Mutations in a minibinder against a phage head-tail connector

The target is a phage gp6-like head-tail connector protein, or possibly one domain of it. The binding site is a largely helical surface that mixes acidic and nonpolar side chains and takes in the loop at the target's N-terminus.

Target sequence: MVVTLKEAKQYLRVDSSDEDESIVQFMCTAECLILDVSRRSAEELEAYEDIVRTAELYAIAYLYEHREEANHRAMTETLKYLLFSVRKEAF

Starting binder, 90 residues: SDYARAAKSEIETLERGIKLVKKNGEPTEYMIRSIEAMELIAELPARKLSKDVIERLIDVLKRVAEAVGNYPDLRDSAERAVKIFEDALN

Computed backbone of the complex, before any changes:
Amino acid sequence: MVVTLKEAKQYLRVDSSDEDESIVQFMCTAECLILDVSRRSAEELEAYEDIVRTAELYAIAYLYEHREEANHRAMTETLKYLLFSVRKEAF
Amino acid sequence: SDYARAAKSEIETLERGIKLVKKNGEPTEYMIRSIEAMELIAELPARKLSKDVIERLIDVLKRVAEAVGNYPDLRDSAERAVKIFEDALN
Repeated sequence: MVVTLKEAKQYLRVDSSDEDESIVQFMCTAECLILDVSRRSAEELEAYEDIVRTAELYAIAYLYEHREEANHRAMTETLKYLLFSVRKEAF
Repeated sequence: SDYARAAKSEIETLERGIKLVKKNGEPTEYMIRSIEAMELIAELPARKLSKDVIERLIDVLKRVAEAVGNYPDLRDSAERAVKIFEDALN
């Protein structure tokens, strides 16, 4: 996990601690999505920190604003685009 | 679940971090982030982790606390997470 709680809150422009629990849940979801889309381990993703940070912050912000939606297909498609150059291909 | 998969990923980061801090004398930034993440996850009331995963987290966090003993803030953070996870088993 590349993004800290403090960094996520700065990105969201959230000053209070009232939503810390929800934001940490979004951070966990974002990490799982990035692992799935990239097909890489957390160790392998350390070589791609800048791209991973961008993708993680995007996913956290999307979930923060769209938490009541039934599905997040648009978010997943954007993550596939952001992580395309990092994605580990299977033969 | 997302929690179980995130926890597994952080366990792997922490195990790698234990080896690196013993070798290099300093914790890596990713180990520090993982310790912070575990303390936050341990405090969430809605977490849905199995007993097996909680036991694995306790084990690795106890080993982390020993490995970063020269860094009291990190050691204390890991020990707080251990206590919360131990209470969750009871």

All structures and outcomes here are computed predictions, not measurements. Each mutant is made from, and compared with, the current lead, which at first is the starting binder.

1. Problem: In binder helix 1, R5 lies against target C32 and forms a salt bridge with target D36. What does R5N do? Solution: The mutant is predicted to bind much more weakly. It has no reliable placement on the target, probably because short, neutral asparagine cannot replace the charge pair.

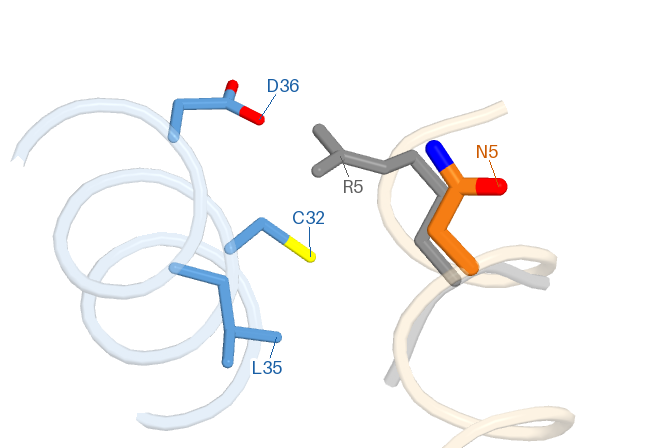
R5N laid onto the earlier pose, with the old side chain gray, the new one orange and target C32, L35 and D36 blue. Dashes in these pictures mark polar contacts in a single prediction; the text follows the consensus of the predictions, so the two can differ.

2. Problem: Y3, also in binder helix 1, rests on target Q25 and C28. How does Y3F fare? Solution: It is predicted to destabilize the complex greatly, and the binding arrangement becomes uncertain. Only a hydroxyl is removed, and it makes no hydrogen bond to the target here, so the contacts do not explain the result.

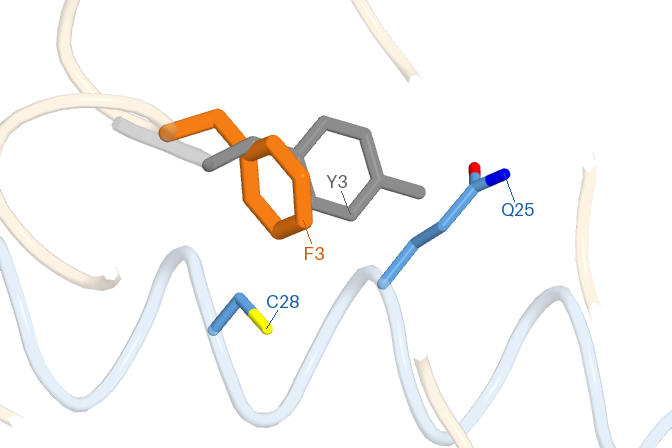
Y3F laid onto the earlier pose, with target Q25 and C28.

3. Problem: A37, in binder helix 2, has no consistent target contact. What follows from A37N? Solution: This mutant is predicted to bind more tightly and becomes the current lead. The asparagine hydrogen-bonds to the backbone of target V3 and L5, which probably anchors the target's N-terminal segment. A close approach of like charges, binder E10 and target E31, also disappears.

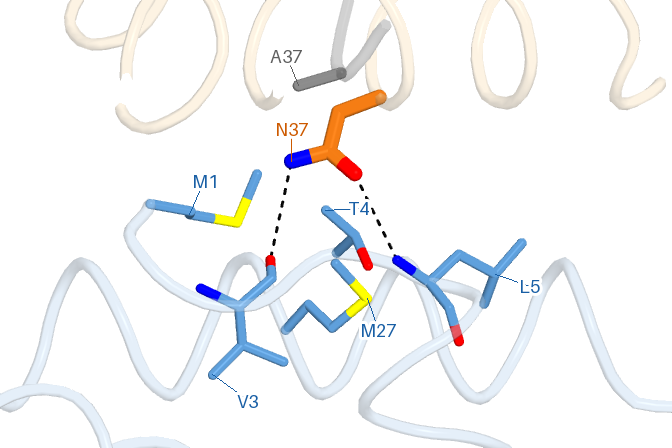
A37N with target V3, T4 and L5.

4. Problem: Binder R5 still meets target C32 and D36. Can a nonpolar side chain serve, as in R5L? Solution: Far weaker binding is predicted. No dependable arrangement emerges, suggesting that hydrophobic bulk cannot stand in for the salt bridge.

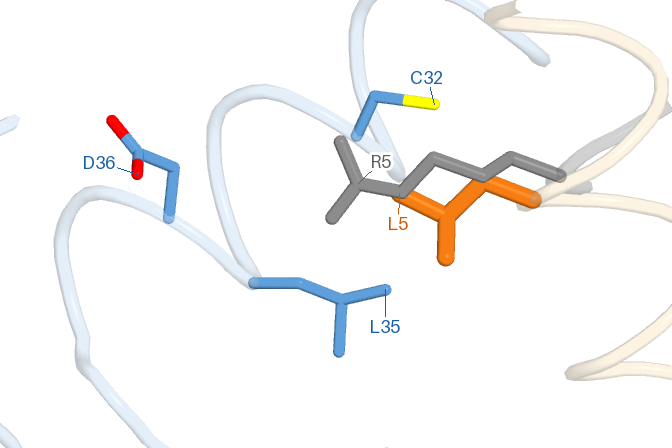
R5L with target C32, L35 and D36.

5. Problem: L44, in binder helix 2, sits against target D20, E21 and V24. What does L44I do? Solution: The mutation is predicted to stabilize the complex and is carried forward. Isoleucine touches the same three residues, while binder I41 gains contact with target L5. Branching nearer the backbone may fit this surface better.

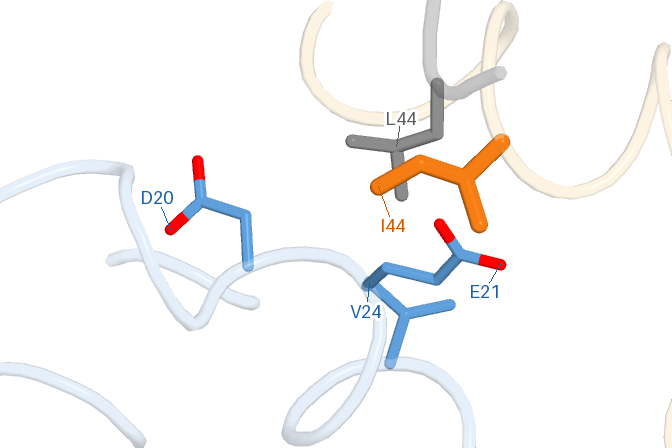
L44I with target D20, E21 and V24.

6. Problem: What happens to binding when R5H replaces the arginine that contacts target C32 and D36? Solution: The mutant is predicted to bind much more weakly. Histidine keeps the contact with C32 but loses the salt bridge, presumably because it is shorter and mostly uncharged.

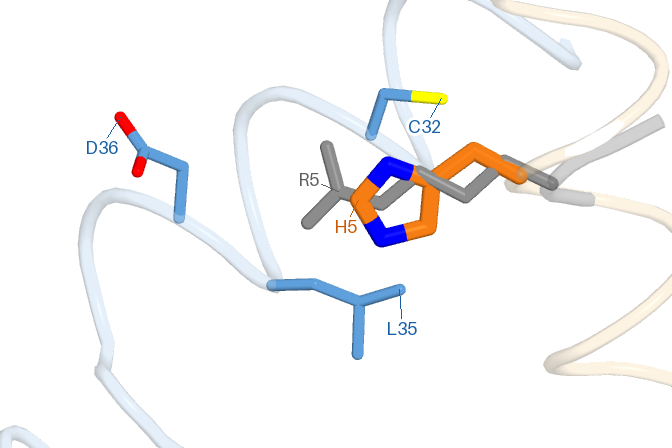
R5H with target C32, L35 and D36.

7. Problem: R5A cuts the same side chain, the partner of target C32 and D36, to a methyl group. What is the effect? Solution: Weaker binding is predicted. Alanine only grazes C32 and cannot pair with D36, again implicating the salt bridge. Binder S9 gains packing against target E31, though it is unclear why alanine costs less than the larger replacements.

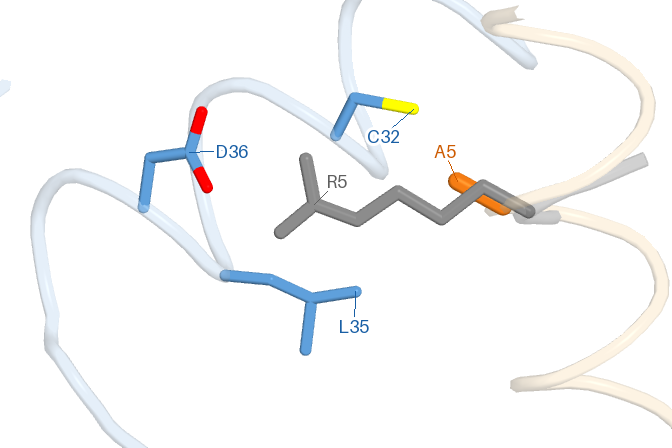
R5A with target C32, L35 and D36.

8. Problem: Binder N37 now touches target T4 and hydrogen-bonds to the backbone of target L5. How does N37D compare? Solution: It is predicted to destabilize the complex. Both contacts survive, so the likely cost is placing a negative charge in a partly enclosed spot on an acidic target.

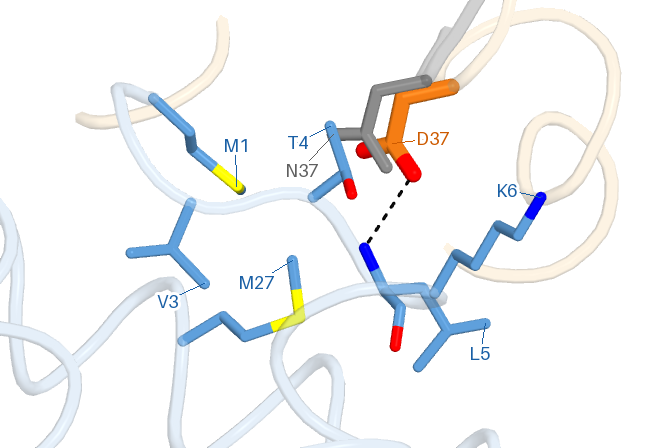
N37D with target V3, T4, L5 and K6.

9. Problem: Binder I44 contacts target D20, E21 and V24. What does a positive charge, I44K, do here? Solution: The mutant is predicted to bind more weakly. Lysine touches only E21, and binder N37 loses its hold on target T4 and L5. Despite the nearby acids, this position seems to need nonpolar packing.

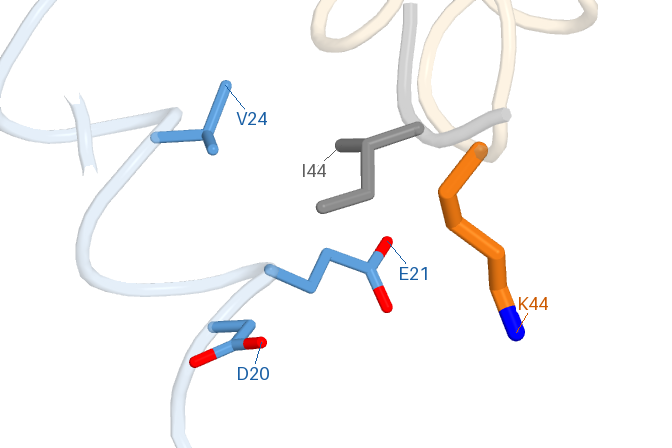
I44K with target D20, E21 and V24.

10. Problem: In the current lead, R33 of helix 2 pairs with target E7 but lies near the like charge of target R53. What does R33Y do? Solution: It is predicted to destabilize the complex. Tyrosine rests on target V2 and hydrogen-bonds to target E49, but the E7 salt bridge is gone, as is one between binder R47 and target E21. These losses probably outweigh any relief from repulsion.

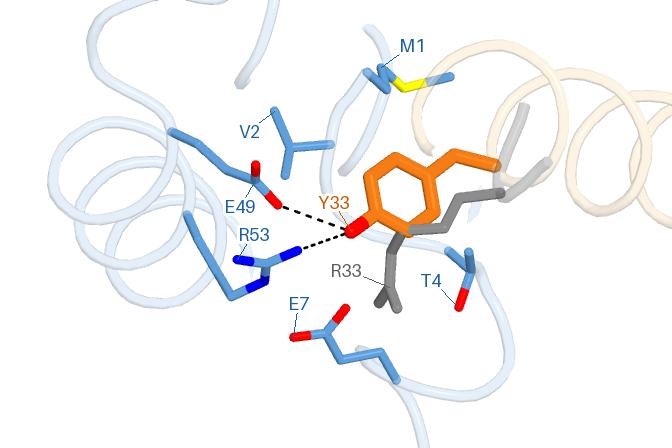
R33Y with target V2, E7, E49 and R53.

11. Problem: R47, in binder helix 2, forms a salt bridge with target E21. How does R47A fare? Solution: Binding is predicted to weaken. Alanine makes no lasting target contact, and binder N37 and I41 both lose touch with target L5. The salt bridge may therefore help seat the whole helix.

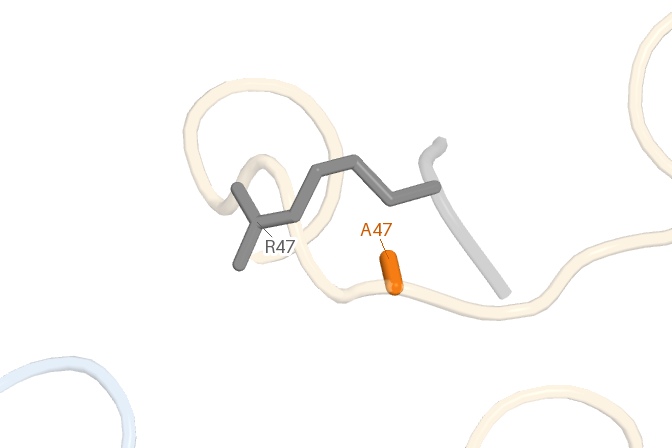
R47A, with the old binder laid onto the new pose and no target residue near enough to draw.

12. Problem: Binder R33 remains paired with target E7 and close to target R53. What about R33F? Solution: This mutant is predicted to bind far more weakly. The ring touches target V2 with no polar bond, and two hydrogen bonds vanish, from binder Y3 to target Q25 and from binder N37 to target L5. Lacking tyrosine's hydroxyl may explain the larger penalty.

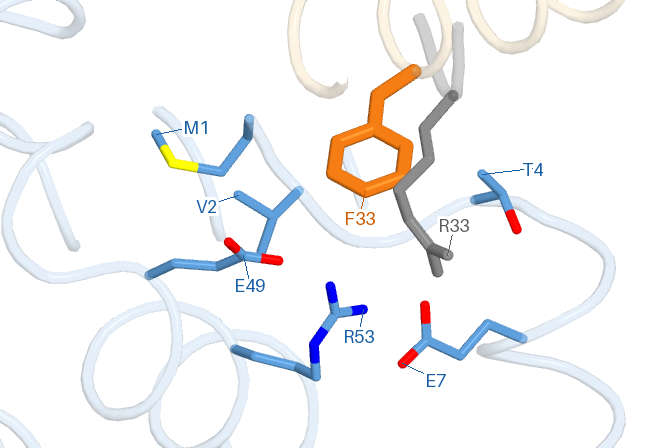
R33F with target V2, E7, E49 and R53.

13. Problem: I41, in binder helix 2, lies against target L5 and V24. What does I41A do? Solution: The mutation is predicted to destabilize the complex. Alanine scarcely reaches either residue, and binder L40 also loses contact with L5, so this nonpolar patch is probably left underfilled.

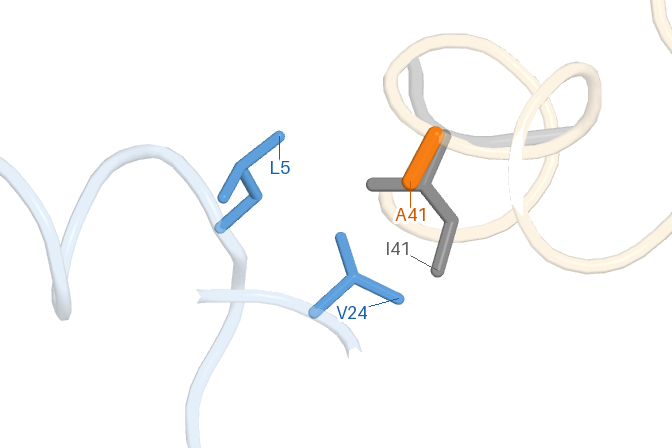
I41A with target L5 and V24.

14. Problem: E10, in binder helix 1, hydrogen-bonds to the backbone of target M1. What is the effect of E10Q? Solution: Predicted binding is about the same, and the current lead stays. Glutamine only brushes M1, while binder S9 gains packing against target E31. The hydrogen bond appears dispensable.

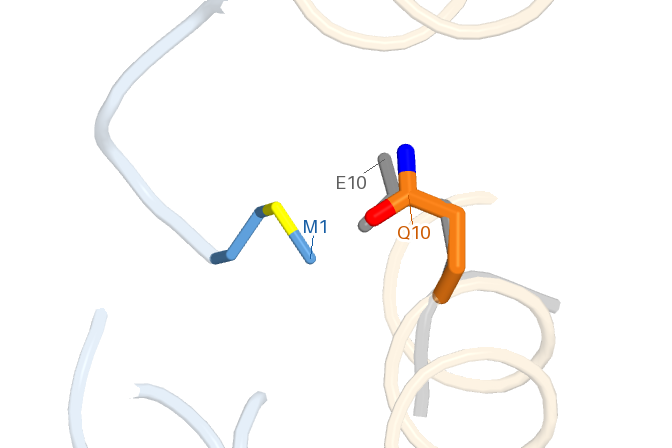
E10Q with target M1.

15. Problem: P45, in binder helix 2, now has no consistent target contact. How does P45L fare? Solution: The mutant is predicted to bind much more tightly and becomes the current lead. Leucine touches target V24 and C28 only lightly, and binder K48 gains contact with target E21. These contacts seem too modest for so large a gain. Replacing proline, which cannot donate a backbone hydrogen bond, probably gives a more regular helix.

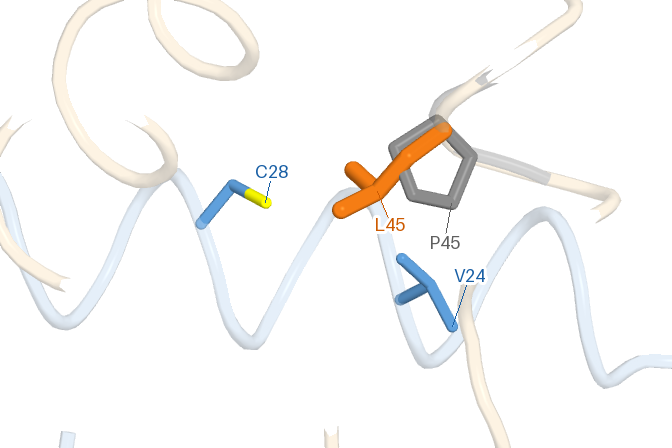
P45L with target V24 and C28.

16. Problem: R16, in binder helix 1, forms salt bridges with target E43 and E46. What does R16Y do? Solution: The complex is predicted to be about as stable, and the mutation is not kept. Tyrosine lies against both glutamates, and binder L20 and T28 gain contacts with E46. These may offset the lost salt bridges, which include one from binder R33 to target E49.

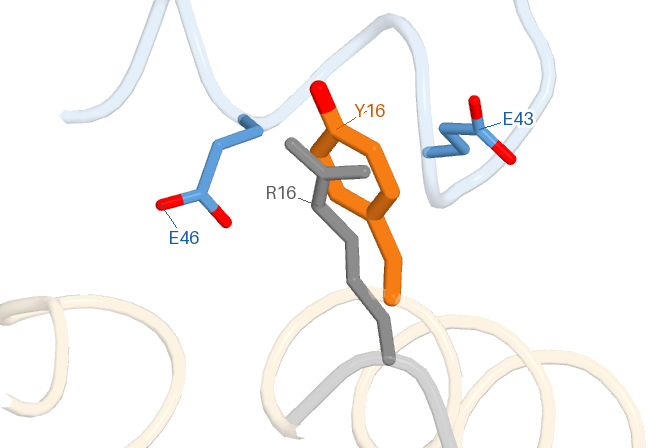
R16Y with target E43 and E46.

17. Problem: S9, in binder helix 1, hydrogen-bonds to target E31. What follows from S9R? Solution: The mutant is predicted to bind more weakly. Arginine reaches target L35 and A42 instead of pairing with E31. It is probably too long for the close contact that serine makes.

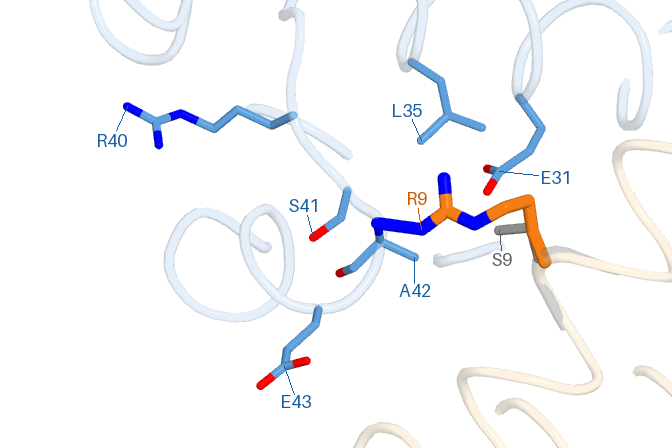
S9R with target E31, L35 and A42.

18. Problem: Binder Y3 now hydrogen-bonds to target Q25 as well as resting on it and on target C28. How does Y3F fare in this setting? Solution: Predicted binding is essentially unchanged, and tyrosine stays. Phenylalanine loses the hydrogen bond but contacts target V24, Q25 and C28. Since the same mutation is very costly in the starting binder, the improved interface may now absorb the change.

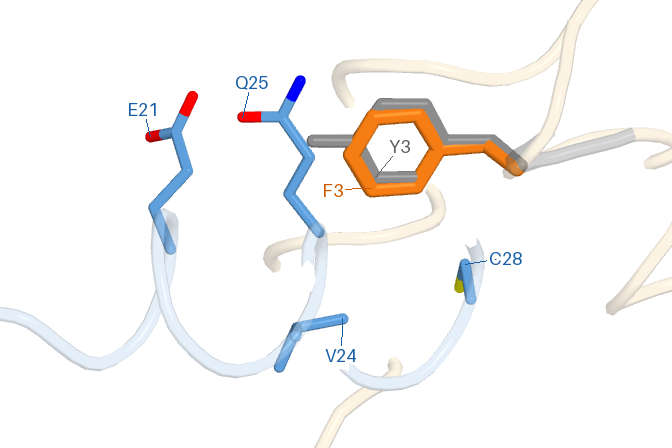
Y3F with target V24, Q25 and C28.

The best design overall carries A37N, L44I and P45L. It is predicted to bind much more tightly than the start, with a confidently modelled interface.

Final sequence: SDYARAAKSEIETLERGIKLVKKNGEPTEYMIRSIENMELIAEILARKLSKDVIERLIDVLKRVAEAVGNYPDLRDSAERAVKIFEDALN

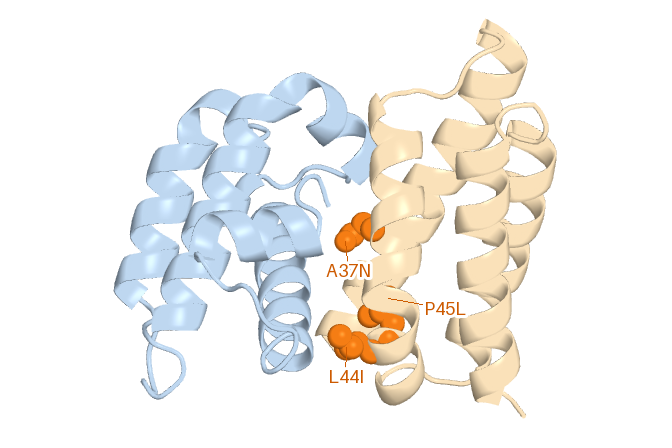
The final complex, with the target pale blue, the binder pale orange and the side chains changed by A37N, L44I and P45L as orange spheres.

The predictions favor a binder that sets nonpolar side chains against target L5, V24 and C28 and places positive charges by the surrounding acids. On binder helix 1, they favor arginine at position 5 to pair with target D36, and a small hydrogen-bonding serine at 9 for target E31. Tyrosine is the safer ring at 3, while positions 10 and 16 tolerate the neutral replacements tried.

On binder helix 2, they favor arginines at 33 and 47, a neutral asparagine at 37 to bond with the target backbone, isoleucines at 41 and 44, and leucine at 45. They argue against giving up the arginine at 5 or 47, and against arginine at 9, aromatic rings at 33, a negative charge at 37, alanine at 41, lysine at 44 and proline at 45.